Interviewer: The binder covers a surface of loops and short helical stretches, where basic side chains lie among acidic ones and prolines. The target is a phosphohistidine phosphatase from Micromonosporaceae: MTERTLILLRHAKAADPDDYATDIERPLAPRGRRDAAAAGAWLKEQDLRPEAVLCSPAVRTRQTLAELGLDAPVVYEHRIYTGPALDTLELIQQTAASVATLLLVGHNPTISDLSNELYSASLDSTGLSTSGLAVHRFEGTWASLTRAPLAAAHTARA

The starting design is a 94-residue minibinder: SFEREIDALEREAEAYARRRGFDRAARLVLRAAFRALRRLARRDPDKARRIYDFFRRRLGRIETPQELMNYLADLFDDDPRFQRAIRWIHRRFR

A model of the two together, with the target as the first chain:
């Protein structure tokens, strides 16, 4: 039996829209950068050390990830930006069997829907806040993942 | 008036979603987003104008219903009624 940890992180607070060319390029607000750094500190305090990362290609998710201060390999997947929760679950299920702890950085509503589907205890009406984390744990393989209880939730604020 | 501009943009956005074949969930999310924009216009009209202008310029570049929903969730991050609505719609009509 191998215990696995899936960490879901919604990107931190993005800048207000005004003069940016596209949504995918919209960056973090200054507050969002500080909150993302706080999320990194929280992960270290909890001894949560991702061995692999799946990240949306949006600037705000990449900047959130950068502020965490991790040195794990990163794969950027456009379907995390454009696709539904099931597409994101399929990506997670392709994770190498050697990985015990996976981090995914994504967007609402999709990332919150995925978190609720995994633990199925109740539907959270508000979902994850910006820089919000959900830590899920389960026994088994990534390929067979369908249910993973919520072990912790945290909203990082600096 | 700004309210009439918002009404016109909502009609344009609904027509665009229909032309692109966006599903019922995406169209309901659009209605919820325009209610959120009207709430914001009463509370903070300068911010509401910025969101209106941003969305108007980019409406034609949104290619999928999921892009639309993700985009609107971030634009109205501070509106808890909208956040609850989009999650309810997404679960019910996906």
């Amino acid at each position: 039996m191998t215990e696995r940890t899936l960490i879901l992180l919604r990107h931190a607070k993005a800048a207000d829209p005004d003069d940016y060319a596209t949504d995918i390029e919209r960056p973090l607000a200054p507050r969002g950068r500080r909150d993302a750094a706080a999320a990194g500190a929280w992960l270290k305090e909890q001894d949560l050390r991702p061995e692999a990362v799946l990240c949306s290609p949006a600037v705000r998710t990449r900047q959130t990830l950068a502020e965490l201060g991790l040195d794990a390999p990163v794969v950027y997947e456009h379907r995390i930006y454009t696709g539904p929760a099931l597409d994101t679950l399929e990506l997670i299920q392709q994770t190498a069997a050697s990985v015990a702890t996976l981090l995914l950085v994504g967007h609402n509503p999709t990332i919150s829907d995925l978190s609720n589907e995994l633990y199925s205890a109740s539907l959270d009406s508000t979902g994850l806040s910006t820089s919000g984390l959900a830590v899920h744990r389960f026994e088994g393989t990534w390929a067979s993942l369908t249910r993973a209880p919520l072990a912790a939730a945290h909203t990082a604020r600096a | 008036s700004f309210e009439r501009e918002i009404d016109a943009l909502e009609r344009e956005a609904e027509a665009y979603a229909r032309r692109r074949g966006f599903d019922r969930a995406a169209r309901l999310v659009l209605r919820a987003a325009f209610r959120a924009l009207r709430r914001l216009a009463r509370r903070d009209p300068d911010k509401a104008r910025r969101i209106y202008d941003f969305f108007r310029r980019r409406l034609g570049r949104i290619e999928t219903p999921q892009e639309l929903m993700n985009y609107l969730a971030d634009l109205f991050d501070d509106d808890p009624r909208f956040q609850r609505a989009i999650r309810w719609i997404h679960r019910r009509f996906r």

Designer: Every structure and binding outcome here is computed, and none is measured.

Interviewer: Does D74Y cost us anything in binding to the target?

Designer: Yes, predicted binding falls far below that of the starting design, our reference. The binder's Asp74, on helix 4, forms salt bridges with target Arg10, Arg26 and Arg60 and a hydrogen bond with His11. Tyrosine brings a large, uncharged ring to that basic pocket, and the variant has no reliable placement on the target.

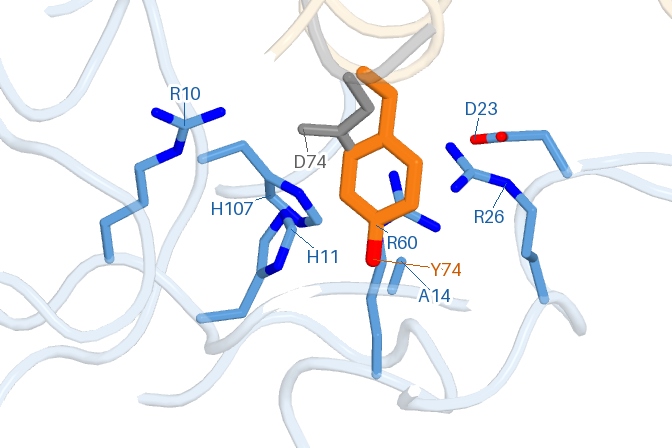
D74Y overlaid on the reference pose near target Arg10, Arg26 and Arg60, with the old side chain gray, the new orange and target residues blue. Each close-up shows one of several predicted models, with close polar atoms joined by dashes; the discussion ignores those that don't recur across predictions.

Interviewer: Tell me plainly whether R61K with D77P helps or harms binding.

Designer: It harms predicted binding severely, leaving the docking uncertain. Binder Arg61 on helix 3 only grazes target Ala21, whereas the binder's loop residue Asp77 pairs with target Arg10 and rests against Thr130. Proline removes that charge and constrains the backbone, making it the likelier cause, though neither replacement is isolated.

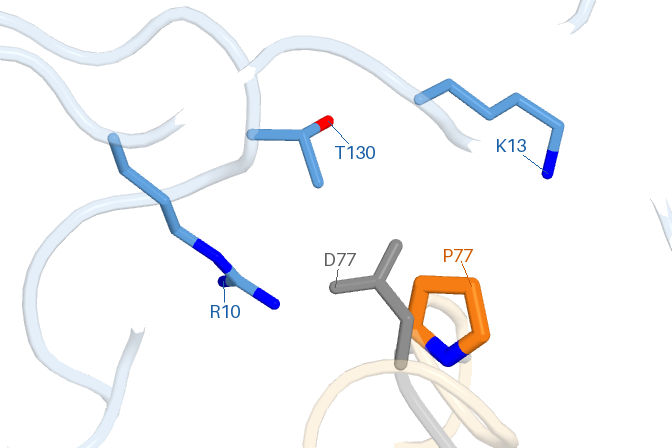
D77P beside target Arg10, Lys13 and Thr130.

Interviewer: Does the variant with D77I and D78E retain, exceed or fall short of the reference's binding?

Designer: It falls far short in the prediction, with no dependable bound arrangement. These neighboring binder aspartates pair with target Arg10 and Lys13, respectively. Isoleucine cannot form a salt bridge, and glutamate holds its charge farther out, so either could contribute.

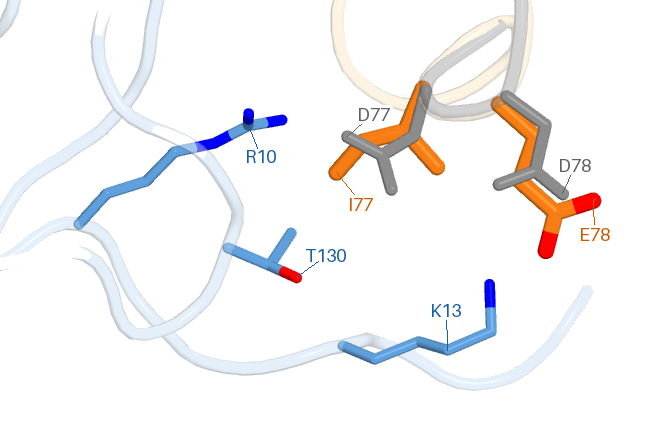
D77I and D78E overlaid on the reference pose near target Arg10 and Lys13.

Interviewer: What happens to affinity when Q66T and E67W are introduced?

Designer: Predicted affinity falls. On binder helix 4, Gln66 lies against target Thr82, Gly83 and Pro84 and hydrogen-bonds to Thr110, while Glu67 skims target Tyr81 and Thr82. Threonine suits helices poorly and tryptophan may crowd this edge, but the variant's position is too uncertain to tell.

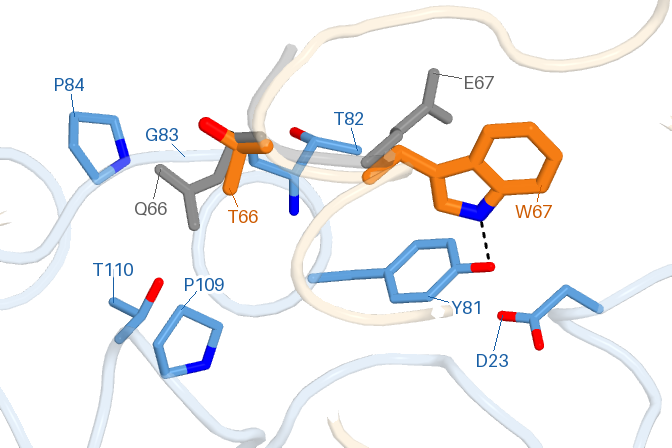
Q66T and E67W near target Tyr81, Thr82 and Pro84.

Interviewer: Could D74Q give the binder a tighter hold?

Designer: No, the modelled hold is much looser, with no trustworthy pose. Glutamine can still form hydrogen bonds, but it is longer than aspartate and neutral. Polarity alone seems insufficient for the target's arginines.

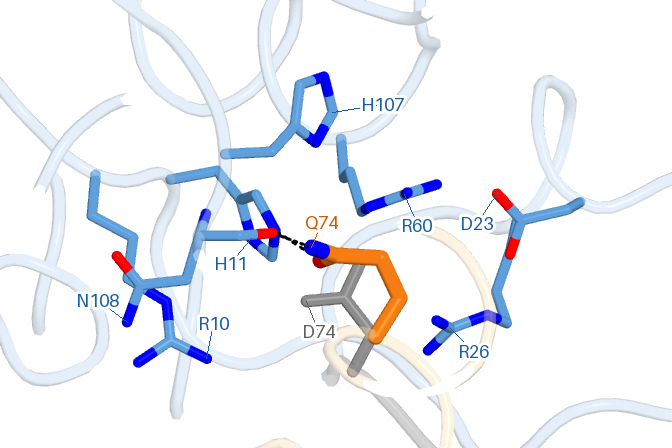
D74Q among target Arg10, His11, Arg26 and Arg60.

Interviewer: Is there a binding cost to D74I with D78A?

Designer: Yes, a large predicted cost, and no convincing complex emerges. The binder gives up both the acid facing the target's arginine pocket and the acid paired with target Lys13. The other variants at 74 suggest that D74I could suffice, so the importance of binder Asp78 stays open.

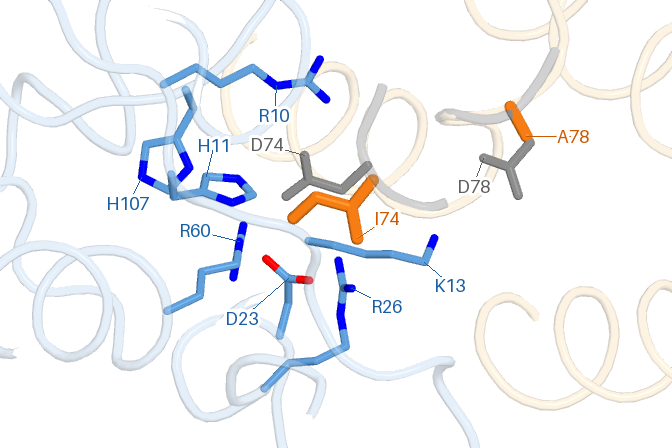
D74I and D78A overlaid on the reference pose near target Arg10, Lys13 and Arg60.

Interviewer: Does D74W help or harm?

Designer: It greatly harms computed binding. Tryptophan offers a broad hydrophobic surface where aspartate offers charge to the target's arginines. The variant cannot be placed with confidence, plausibly because of both bulk and lost charge.

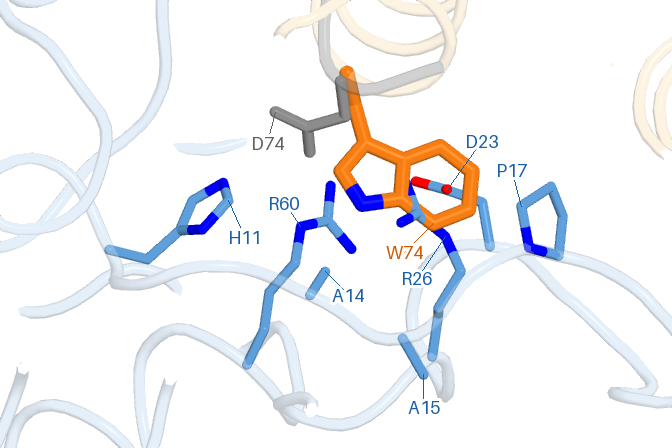
D74W overlaid on the reference pose near target His11, Arg26 and Arg60.

Interviewer: Does N70F match, exceed or fall short of the reference?

Designer: It roughly matches it in predicted binding and is not carried forward. Binder Asn70 on helix 4 hydrogen-bonds to the backbone of target Tyr81, while phenylalanine lies against target Tyr81 and His107. Among other shifts, binder Gln66 moves its hydrogen bond from target Thr110 to the Tyr81 backbone, and binder Arg50 loses its salt bridge with target Asp16. Gains and losses may cancel.

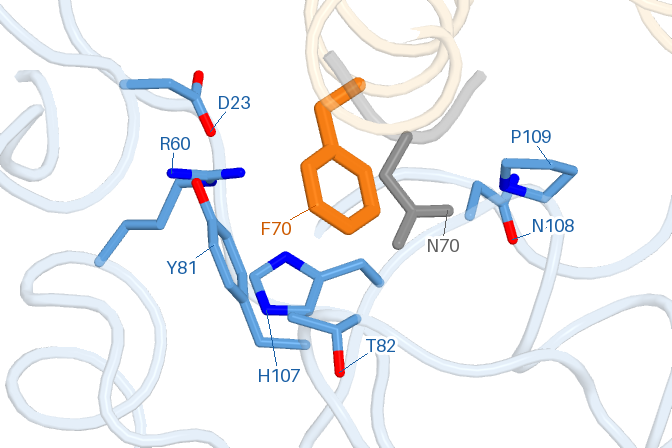
N70F beside target Tyr81 and His107.

Interviewer: What happens to affinity with D77N?

Designer: It falls in the prediction. Asparagine has nearly the shape of aspartate, but the salt bridge to target Arg10 becomes a hydrogen bond, and contact with target Thr130 goes. Binder Met69 also leaves target Pro109. Such a conservative replacement suggests that the charge itself matters at 77.

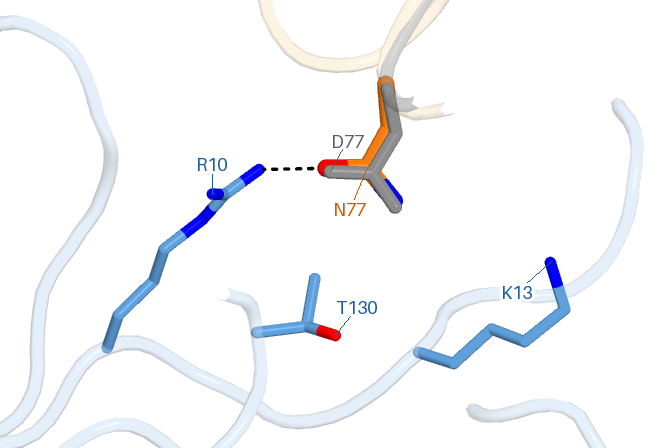
D77N near target Arg10 and Thr130.

Interviewer: Could A73N with D74T tighten the hold?

Designer: No, the expected hold is far looser, and the binding geometry is unresolved. The binder's small Ala73 on helix 4 sits against target Asn108, where asparagine might crowd, while threonine removes the neighboring acid. This pair cannot separate those effects.

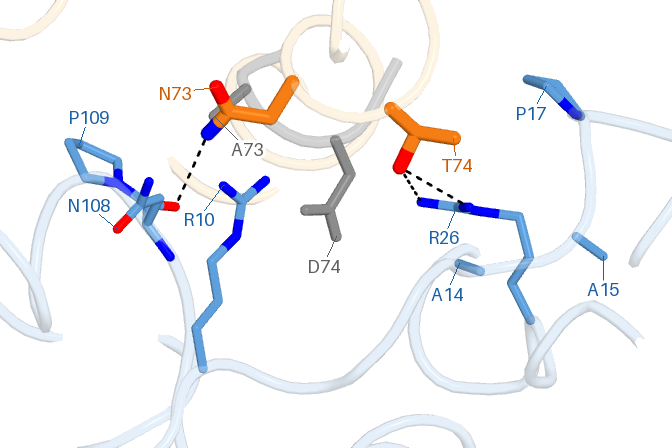
A73N and D74T near target Arg10, Arg26 and Asn108.

Interviewer: Does Q66F cost us any binding?

Designer: No, predicted binding holds, and the reference stays. Phenylalanine keeps contact with target Gly83 and Pro84 but gives up Thr82 and the hydrogen bond to Thr110. Elsewhere, binder Arg57 gains a salt bridge with target Asp19, which may compensate.

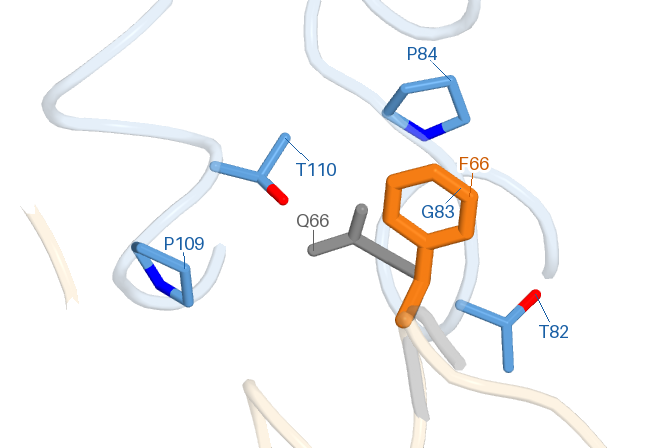
Q66F beside target Gly83, Pro84 and Thr110.

Interviewer: Plainly, does D74T alone help or harm?

Designer: It harms predicted binding badly, again without a credible pose, so the earlier loss does not require A73N. Threonine is small, which points to the missing charge at the target's arginines as the problem shared by the replacements at 74.

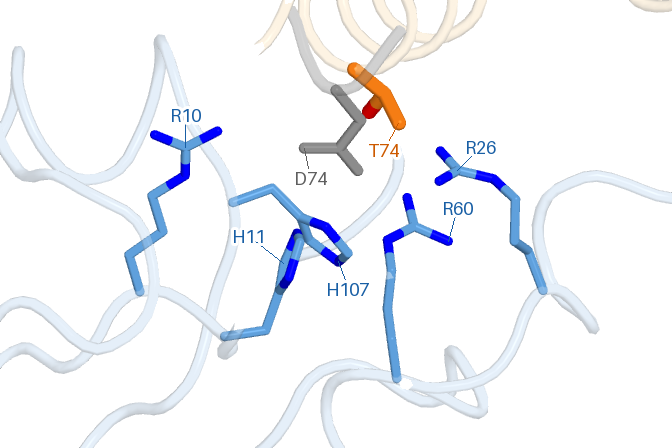
D74T overlaid on the reference pose near target Arg10, Arg26 and Arg60.

Interviewer: Does R58N retain, exceed or fall short of the reference's binding?

Designer: It exceeds it in the prediction and becomes the reference. Binder Arg58 on helix 3 hydrogen-bonds to the backbone of target Tyr20 and Ala21, whereas asparagine merely brushes target Ala21 and Thr22. These contacts do not explain the gain.

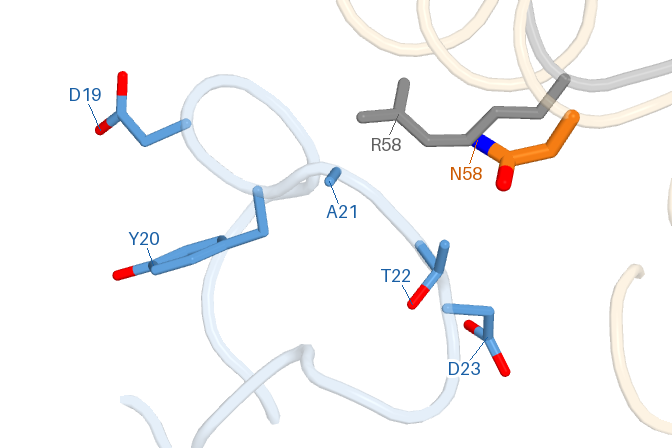
R58N near target Tyr20, Ala21 and Thr22.

Interviewer: What does adding R87Y do to affinity?

Designer: Predicted affinity rises, and this variant becomes the reference. Binder Arg87 on helix 5 touches target Thr126 and hydrogen-bonds to its backbone. Tyrosine loses that bond but spreads across target Ser112, Ser125, Thr126 and Gly127, and binder Arg84 now reaches Thr126 too. A flat ring probably covers these small residues better than a flexible chain does.

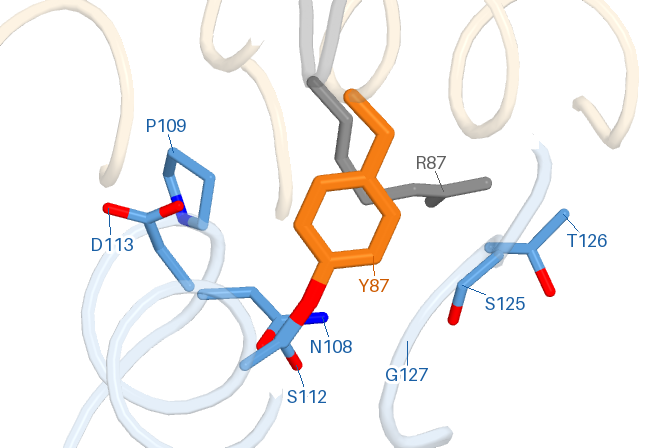
R87Y beside target Ser112, Ser125, Thr126 and Gly127.

Interviewer: Could Q66E give a tighter hold?

Designer: No, the modelled hold stays similar, so the binder keeps Gln66. Like phenylalanine, glutamate still meets target Gly83 and Pro84 while losing Thr82 and the Thr110 hydrogen bond. That bond appears dispensable.

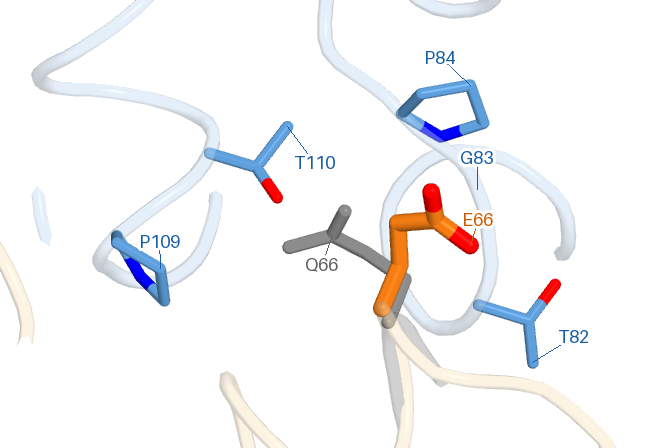
Q66E near target Gly83, Pro84 and Thr110.

Interviewer: Does M69E cost anything in binding?

Designer: No, it brings a large predicted gain and joins the reference. At this helix 4 position, methionine and glutamate both rest on target Pro109. Elsewhere, binder Gln66, Glu67 and Arg94 lose contacts with target Thr110, Thr82 and Glu117, respectively, and binder Asp74 comes near the like-charged target Asp23. Nothing in those contacts accounts for the improvement.

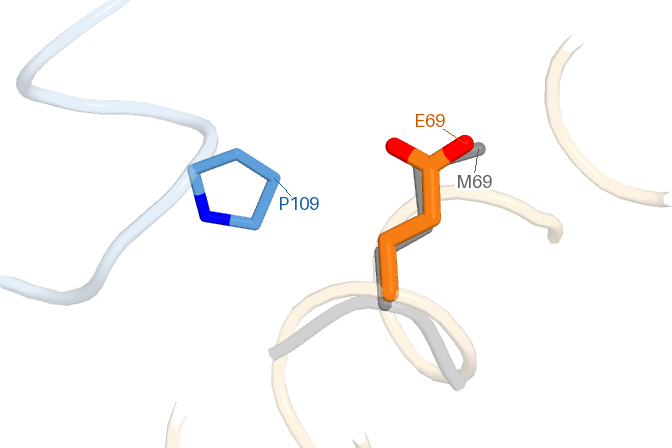
M69E beside target Pro109.

Interviewer: Tell me whether N70I with Y71I helps or harms.

Designer: The pair helps predicted binding, and both are carried forward. In the current reference, binder Asn70 touches target His107 and hydrogen-bonds to Thr110 and the Tyr81 backbone. Ile70 trades those bonds for packing against target Tyr81 and His107, while its helix 4 neighbor Ile71 keeps tyrosine's contact with target Asp23. Binder Asp74 is no longer close to Asp23 but loses its salt bridge to target Arg26, which binder Phe54 now touches. Better packing or reduced repulsion could be responsible, and neither replacement can take sole credit.

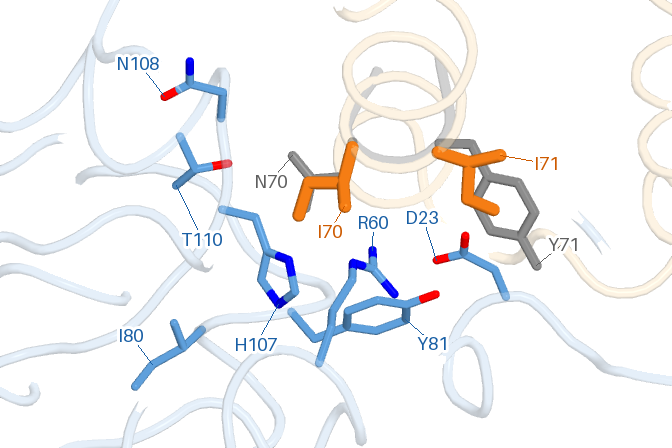
N70I and Y71I near target Asp23, Tyr81 and His107.

Interviewer: Does R91F retain, exceed or fall short of that binding?

Designer: It retains about the same predicted binding, and the reference stands. Binder Arg91 on helix 5 lies against target Leu123 and hydrogen-bonds to its backbone, while phenylalanine makes no lasting target contact. This peripheral interaction seems to contribute little.

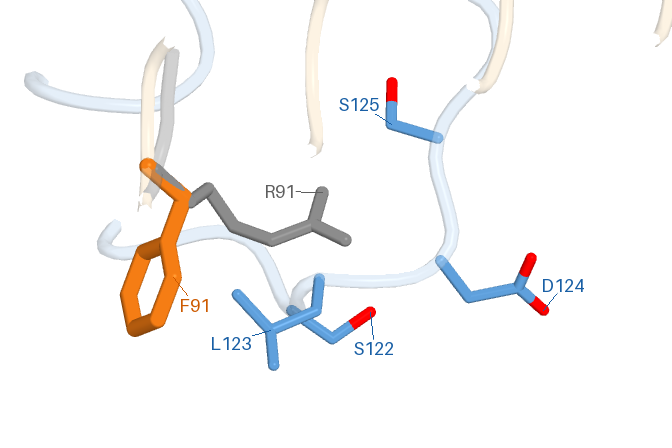
R91F near target Leu123 and Asp124.

Interviewer: Which design ranks highest overall?

Designer: The one carrying R58N, M69E, N70I, Y71I and R87Y. It is predicted to bind far better than the start, with a confidently modelled interface. Its sequence is: SFEREIDALEREAEAYARRRGFDRAARLVLRAAFRALRRLARRDPDKARRIYDFFRRNLGRIETPQELEIILADLFDDDPRFQRAIYWIHRRFR

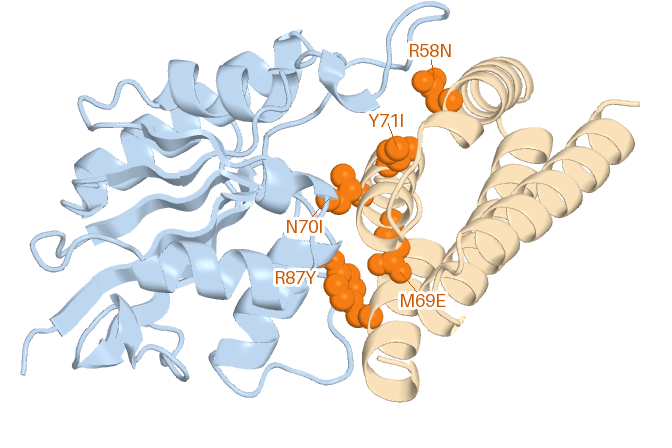
The final complex, with the target pale blue, the binder pale orange and side chains that differ from the start as orange spheres.

Interviewer: So what does this target want from a binder?

Designer: Above all, the predictions favor aspartates at binder positions 74 and 77, the first facing target Arg10, His11 and Arg60, the second pairing with Arg10. Around them, they favor tyrosine at 87 against the target's Thr126 loop, and isoleucines together at 70 and 71 against target Tyr81, His107 and Asp23. Glutamate at 69 and asparagine at 58 are also preferred, for reasons the contacts leave unclear.

Binder position 66 tolerates phenylalanine or glutamate, and 91 tolerates phenylalanine. The predictions argue against combining Q66T with E67W, and against neutral replacements at 77 or, most strongly, at 74, whether the side chain there is small, polar or aromatic.